# A nanobody against an ABM domain-containing protein

Target, an ABM domain-containing protein from Pseudomonadota: MLLIVGEVRLPVGRVQAAKPAMEQVIAASREEAGCLDYTYAEDVLDPGLIRVKETWLSKAAFDEHSASSHMAQWRSSEAAGWITHRKFQIFEIGDPLSF

Starting nanobody (numbered sequentially, not by an antibody scheme): QVQLQESGGGLVQAGGSLRLSCAASGRIFSRKAMGWFRQAPGKEREFVAAIASKDGKTYDADSVKGRFAISRDNAKNTVYLQMNSLKPEDTAVYYCAAIITYKSAGHSSYEFYWGQGTQVTVSS

The two are predicted to dock like this:
């Protein structure tokens, strides 16, 4: 399985305007067969910093996501064009441990 | 509560074939996928194959691609793992899993439900 942990920076005044496009890509990504989690969250201590968390069944599932029409639409969106900084890390992970 | 029952494990010679079955019971209203994982001695449990509930799309680990095939019978609420061209490296306990995604207010998460496991031993 893959875990993606990342962040994107939006100008604070642009965050509200970006939400419709973010909602659209989140909803479409969550419908993908190989998506276990796809979440954007604004950092409570840093307005405009968007924390990104994704979990995928496999590399093949993530590659399909990367090539999807909804990701192409997101990348070409005005909202994605406002991003001033991005950083992502990709981890190969096992299944969750039991508590 | 989900209950999973694996069957079909055993001893087989290298190059042989085996078919694992997993019967699911209990209520699974938002099941994302069913799948197979395996754990070899001294190793972490690893992904083998999964089949998505929405559209029946399958995903395979690179190590088993072209050799193993996951399938399902929705009438029996059962998933299968057809294992062909078996190698000694395929020796492991094979676990069936049900993967459930939850949506709640402000959260997106997933959980795994596990069977008891079935031993597959591939002799050289």
């Amino acid at each position: 399985m893959l875990l993606i942990v990342g962040e994107v920076r939006l100008p604070v005044g642009r965050v509200q305007a970006a939400k419709p496009a973010m909602e659209q890509v989140i909803a479409a990504s969550r419908e993908e067969a190989g998506c276990l989690d796809y979440t954007y969250a604004e950092d409570v201590l840093d307005p405009g910093l968007i924390r990104v968390k994704e979990t995928w069944l496999s590399k093949a599932a993530f590659d399909e996501h990367s090539a999807s029409s909804h990701m192409a639409q997101w990348r070409s969106s005005e909202a994605a064009g406002w991003i001033t900084h991005r950083k992502f890390q990709i981890f190969e992970i096992g299944d969750p441990l039991s508590f | 509560q989900v209950q999973l029952q694996e069957s079909g494990g055993g001893l087989v010679q290298a190059g042989g074939s085996l078919r694992l079955s997993c019967a699911a019971s209990g209520r699974i209203f938002s099941r994302k996928a069913m799948g197979w994982f395996r754990q070899a001695p001294g190793k972490e449990r690893e992904f083998v194959a999964a089949i998505a509930s929405k559209d029946g799309k399958t995903y395979d680990a690179d190590s088993v691609k072209g050799r193993f095939a996951i399938s399902r019978d929705n009438a029996k609420n059962t998933v299968y793992l057809q294992m062909n061209s078996l190698k000694p490296e395929d020796t492991a306990v094979y676990y069936c899993a049900a993967i459930i995604t939850y949506k709640s207010a402000g959260h997106s998460s997933y959980e795994f439900y596990w069977g008891q496991g079935t031993q597959v031993t591939v002799s050289s």

All structures and binding outcomes here are computed predictions, with no affinity measurements behind them.

## CDR1 and CDR2, facing target Leu57 and Glu31

The first design combined A33L and Y59F, and computed binding went up. In CDR1, the binder's Ala33 had only grazed target Leu57, whereas the longer leucine packed against it, as did framework Phe47. In CDR2, Phe59 gave up the tyrosine's hydrogen bonds to target Glu64 and the Gly34 backbone, but its ring lay against target Ala33, Gly34, Leu57 and Ala61. Better nonpolar coverage of Leu57 may have outweighed the lost bonds. This pair became the running best.

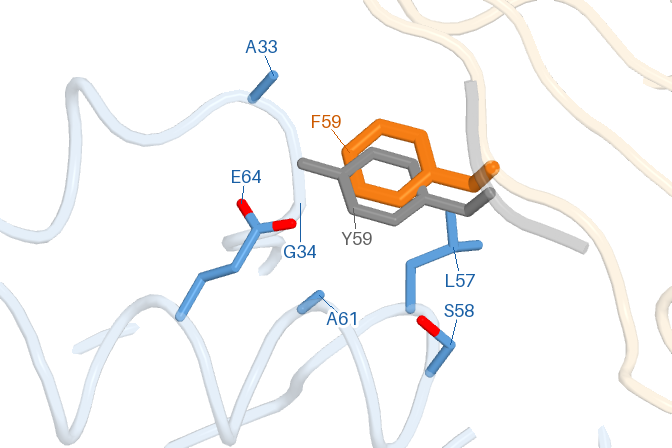
Y59F, with the old side chain in gray, the new one in orange, and target residues including Gly34, Leu57, Ala61 and Glu64 in blue. Dashes in these pictures mark polar contacts in a single prediction; the text goes by what most predictions agree on, which may be fewer bonds.

With K54N in CDR2, computed binding stayed about the same. The binder's Lys54 had formed a salt bridge with target Glu31, while asparagine found no lasting partner. The bridge seemed to add little, as is common for charge pairs exposed to water. The mutation was not kept.

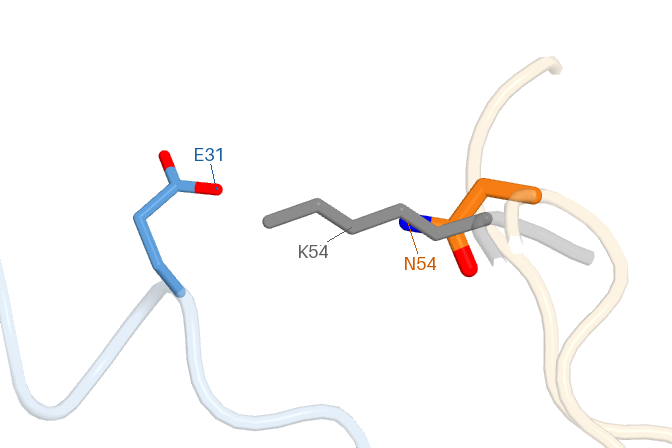
K54N beside target Glu31.

## CDR3, facing the target's strands and Arg30

Y110G and F112Y together sent computed binding sharply down. The binder's Tyr110 had rested on target Leu36, Asp37 and Thr55, and its Phe112 on Met1, Asp95 and Pro96. The new design could not be placed reliably on the target, so its contacts were unknown. Losing the entire ring at 110 was a plausible cause, though the added hydroxyl at 112 could have contributed.

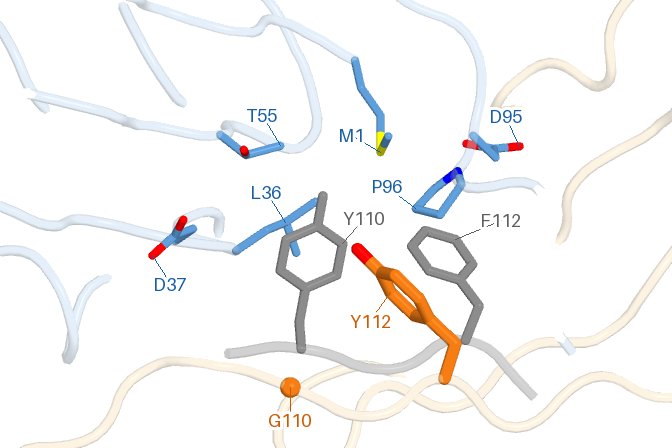
Y110G and F112Y with target Met1, Leu36, Asp37, Thr55, Asp95 and Pro96.

Computed binding went down with I99V and Y110V. The binder's Val99 hardly reached target Leu36, which isoleucine had packed against. Val110 kept Leu36 but lost Asp37 and Thr55. Both replacements were nonpolar but smaller, suggesting that this surface needed reach as well as hydrophobicity.

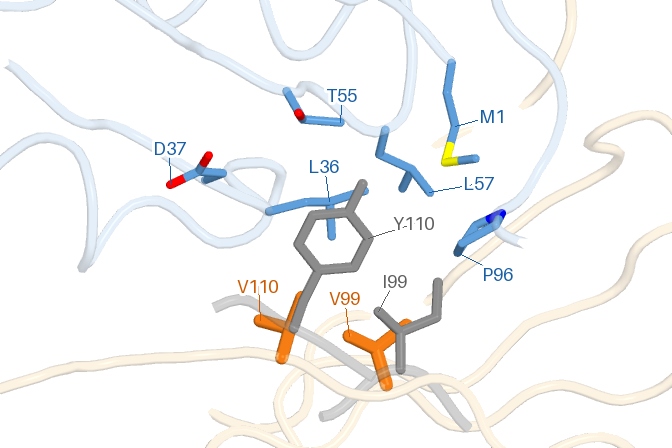
I99V and Y110V near target Leu36, Asp37, Thr55 and Leu57.

The single mutation K103N drove computed binding up by a large margin. The binder's Lys103 had no stable contact, but asparagine settled against target Arg30. Further along the loop, the Ser104 backbone hydrogen-bonded to Arg30, Ser108 packed on target Asp37, and Tyr110 reached Met1. Removing a positive charge near the arginine probably let CDR3 sit closer. This design became the running best.

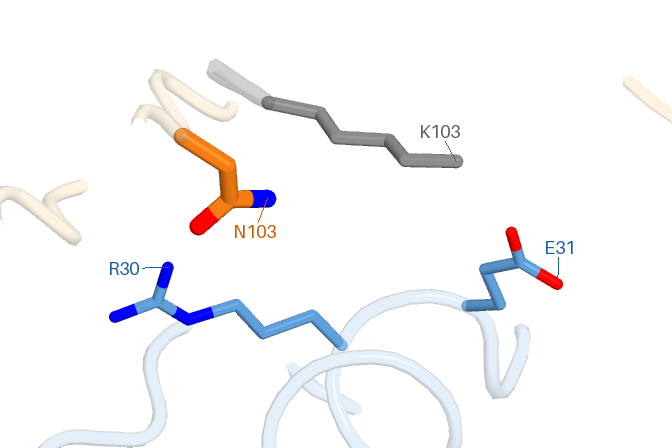
K103N beside target Arg30 and Glu31.

Pairing L33V with Y110V brought a steep fall in computed binding. The binder's Val33 no longer packed on target Leu57. Val110 merely brushed target Leu36, where tyrosine had covered Met1, Leu36, Asp37, Thr55 and Pro96. The binder also lost its backbone hydrogen bonds from Ser104 to target Arg30 and between Ser108 and target Tyr38. Two separate patches had been thinned at once, so the loss could not be assigned to either.

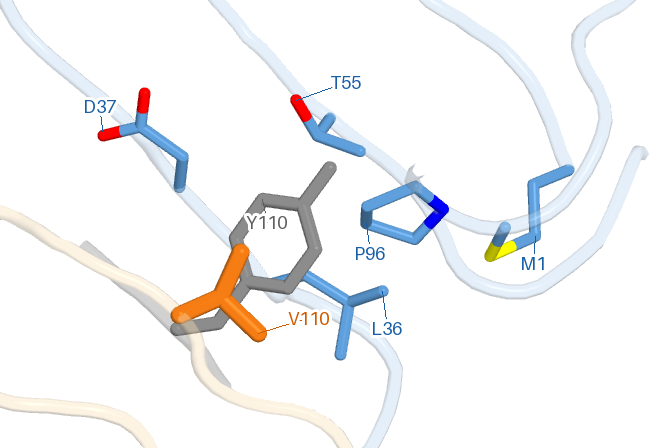
Y110V with target Met1, Leu36, Asp37, Thr55 and Pro96.

Next came S109N and Y110E, and computed binding went far down. The binder's Asn109 lost the serine's faint contact with target Leu36 and Asp37. Glu110 packed only on Leu36 and put a negative charge close to Asp37. Repulsion and reduced coverage may together have unsettled the loop, since binder Asn103 and Ser104 also let go of target Arg30.

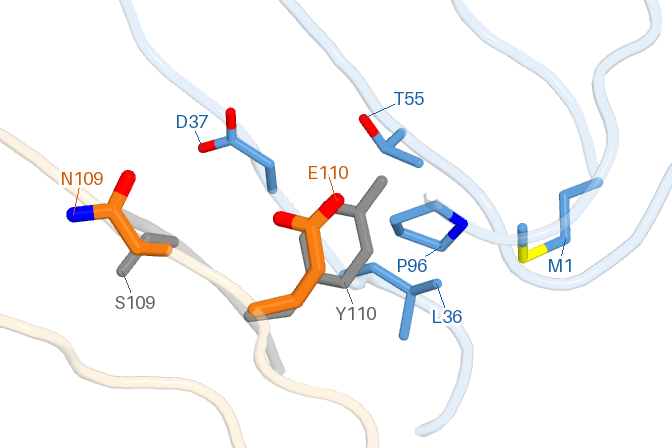
S109N and Y110E near target Leu36, Asp37 and Thr55.

For T101N with S108K, computed binding dropped heavily. The binder's Thr101 had packed on target Leu36, which the more polar asparagine scarcely met. Its Ser108 had packed on target Asp37 and hydrogen-bonded to the Tyr38 backbone. Lysine did neither and lay against target Arg30, which lost its contacts with binder Asn103 and Ser104. A long, positive side chain was probably a poor substitute for a small hydroxyl here.

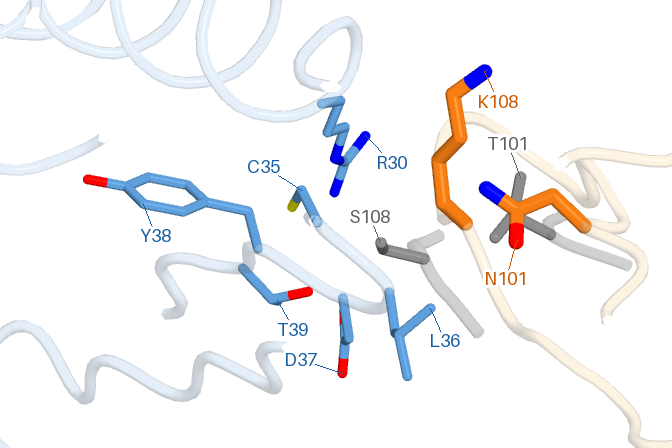
T101N and S108K with target Arg30, Leu36, Asp37 and Tyr38.

S104L and Y110W lowered computed binding greatly. The binder's Leu104 lacked the backbone hydrogen bond that serine had made to target Arg30. Trp110 kept most of the tyrosine's partners, missing only target Met1, but binder Thr101, Asn103 and Ser108 lost their holds on Leu36, Arg30 and Tyr38, respectively. Ser108 bonded to target Asp37 instead. Either bulkier residue could have displaced the loop.

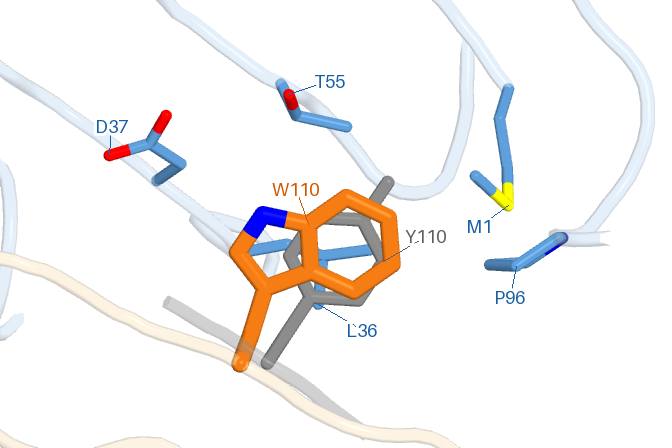
Y110W against target Met1, Leu36, Asp37, Thr55 and Pro96.

## CDR2 and CDR3, around target Gly34 to Tyr38

Computed binding went down a long way with F59Y and T101R. The binder's Tyr59 regained its hydrogen bonds to target Gly34 and Glu64. Arg101 still packed on target Leu36 and added hydrogen bonds to the backbone of Glu32 and Cys35, while binder Leu33 came off target Leu57. The bulky arginine may have disturbed that packing, but the contacts alone did not explain so large a drop.

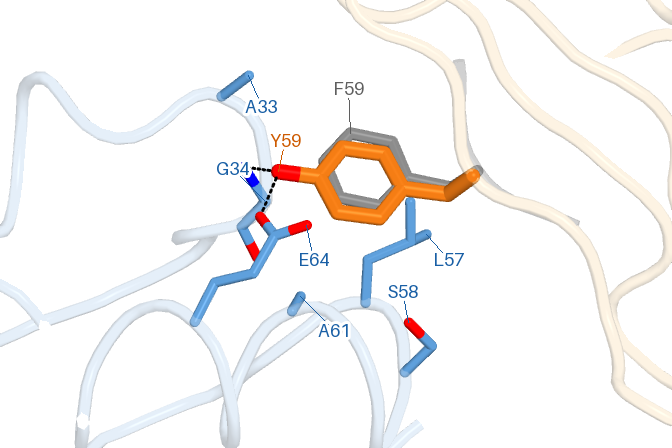
F59Y near target Gly34, Leu57, Ala61 and Glu64.

With A105G and Y110F, computed binding went up. The binder's Phe110 covered the same target residues as tyrosine, so the hydroxyl appeared dispensable. Its Ala105 had made no lasting contact, but the Gly105 backbone hydrogen-bonded to target Arg30 in place of Ser104, and Asn103 gained a hydrogen bond to that arginine too. Glycine's flexibility may have let the loop fit around Arg30, although neither mutation was tested alone. Both entered the running best.

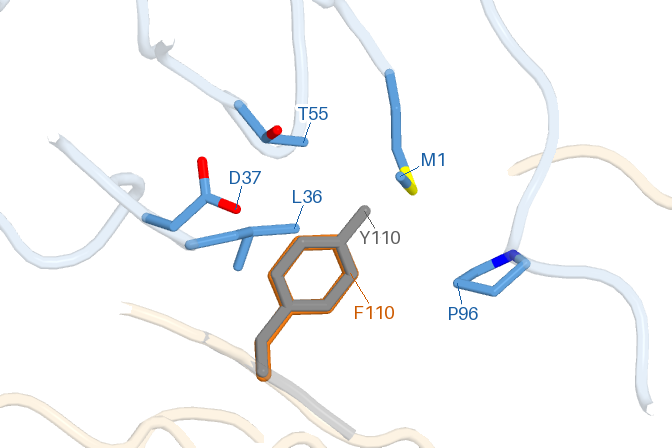
Y110F against target Met1, Leu36, Asp37, Thr55 and Pro96.

G106D and S108N moved computed binding down. The binder's Gly106 had skimmed target Arg30 and Thr39, and its Ser108 had held Asp37 and Tyr38. Neither replacement kept a contact, and binder Asn103 and Gly105 lost Arg30 as well. Aspartate formed no salt bridge with the nearby arginine, so the loop's shape seemed to matter more than an opposite charge.

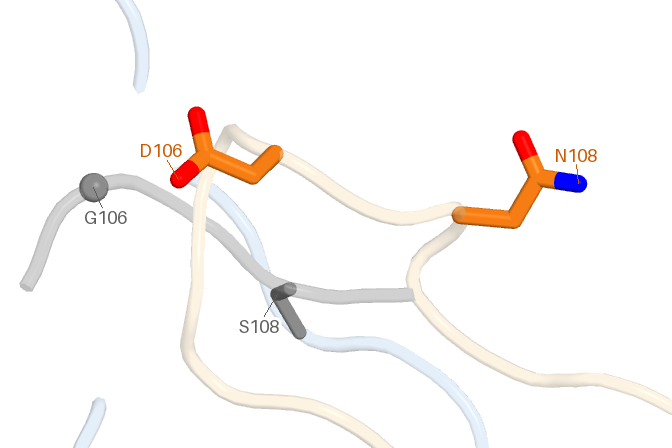
G106D and S108N, with the old binder laid onto the new pose and no target residue near enough to draw.

Combining F59Y with I100N left computed binding essentially level. The binder's Tyr59 again bonded to target Gly34 and Glu64, and framework Phe47 picked up target Ser58. Binder position 100 had no regular contact as either isoleucine or asparagine. The running best was retained.

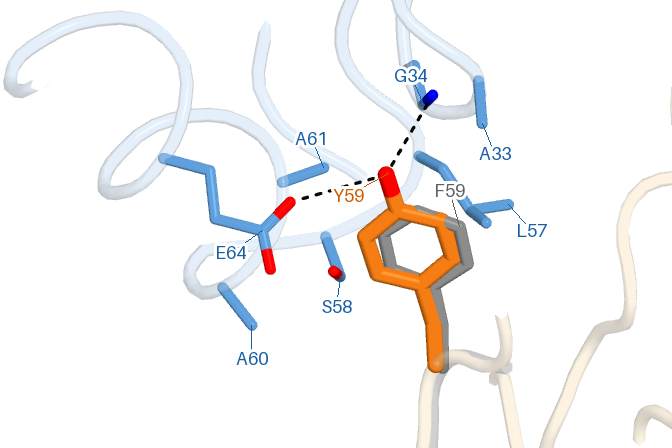
F59Y with target Gly34, Leu57, Ser58, Ala61 and Glu64.

F59Y alone made no real difference to computed binding and was not adopted. The binder's ring kept its packing and the hydroxyl restored the same hydrogen bonds, which perhaps only repaid the cost of leaving water. In hindsight, this pointed to A33L as the likelier source of the first gain, and to T101R as the likelier cause of the drop when it accompanied F59Y.

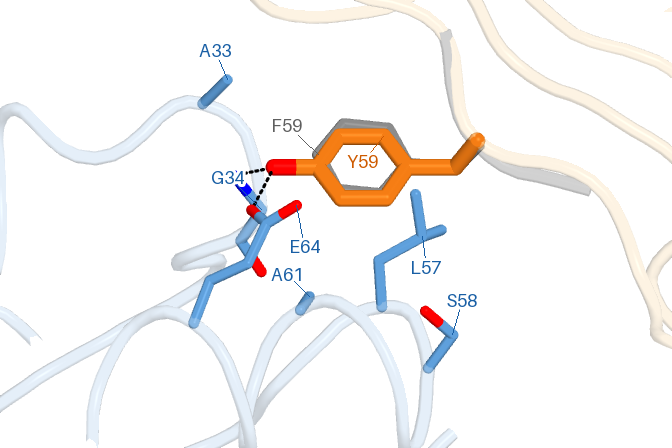
F59Y beside target Ala33, Gly34, Leu57, Ala61 and Glu64.

Computed binding went down with A52G and T101V. The binder's Gly52 lost the alanine's light touch on target Ala33. Val101 packed on target Leu36 just as threonine had, and binder Ser108 gained a hydrogen bond to target Asp37. These small contact changes did not account for the decline.

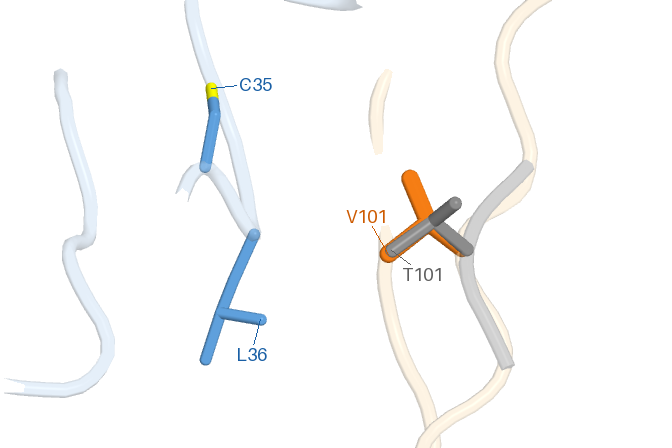
T101V beside target Cys35 and Leu36.

## CDR2 and CDR1, at positions 55 and 34

After D55Y in CDR2, computed binding held roughly steady. Neither aspartate nor tyrosine at this binder position engaged the target, so the ring apparently had nothing to pack against. It was not kept.

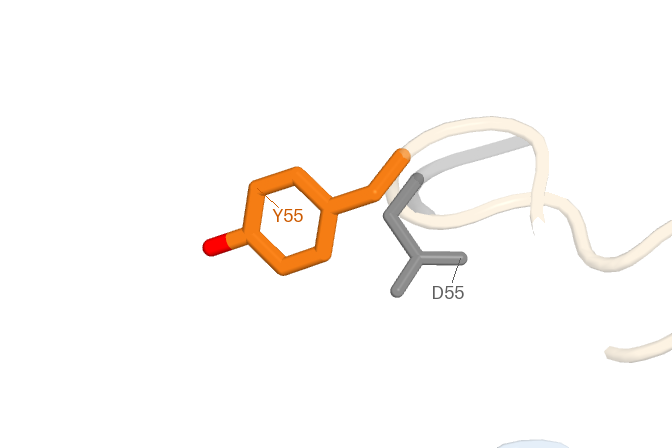
D55Y, with no target residue close enough to draw.

M34I in CDR1 left computed binding about where it was. This binder position usually points into a nanobody's core, and neither side chain made a persistent target contact. The running best did not change.

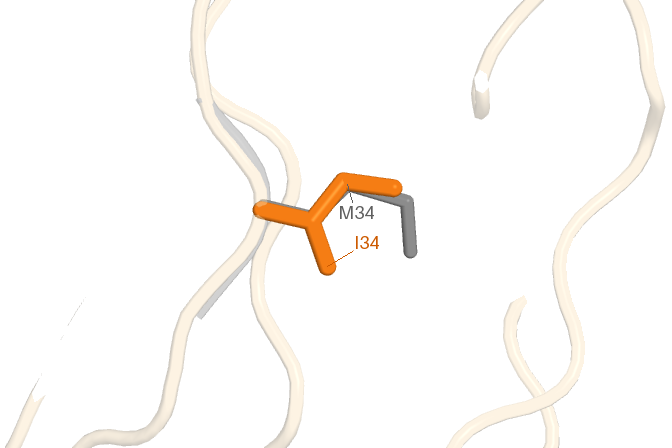
M34I, with no target residue within drawing range.

## The whole interface

The best design overall carried A33L, Y59F, K103N, A105G and Y110F. Its computed binding was far above that of the starting nanobody, and its interface was predicted with confidence.

Final sequence: QVQLQESGGGLVQAGGSLRLSCAASGRIFSRKLMGWFRQAPGKEREFVAAIASKDGKTFDADSVKGRFAISRDNAKNTVYLQMNSLKPEDTAVYYCAAIITYNSGGHSSFEFYWGQGTQVTVSS

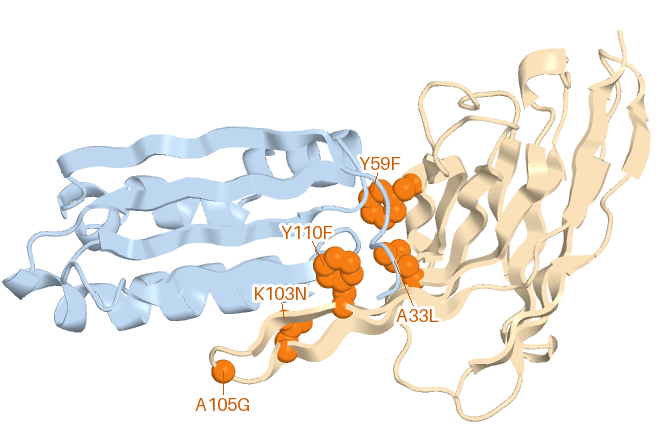
The final complex, with the target in pale blue, the binder in pale orange, and side chains that differ from the start as orange spheres.

The predictions favored a CDR3 that spanned target Arg30 and the surface around Leu36. At Arg30, they preferred neutral Asn103, the clearest single gain, with Gly105 offering a backbone hydrogen bond. Around Leu36, they favored Thr101, a small hydroxyl at 108 for target Asp37 and Tyr38, and phenylalanine or tyrosine at 110, with Phe112 continuing the packing over target Met1 and Pro96. At target Leu57, they favored binder Leu33 beside Phe47 and either of those two rings at 59.

Binder Lys32 bonded to the target backbone in the final model, and Arg45 and Lys57 formed salt bridges with target Asp95 and Glu64, but none of the three was varied. Binder positions 34, 54, 55 and 100 tolerated the substitutions tried.

The predictions argued against lysine at binder position 103. With less certainty, because these mutations came in pairs, they also disfavored a small, acidic or oversized residue at 110, replacing Thr101, shortening Leu33, and larger side chains at 104, 106 or 108.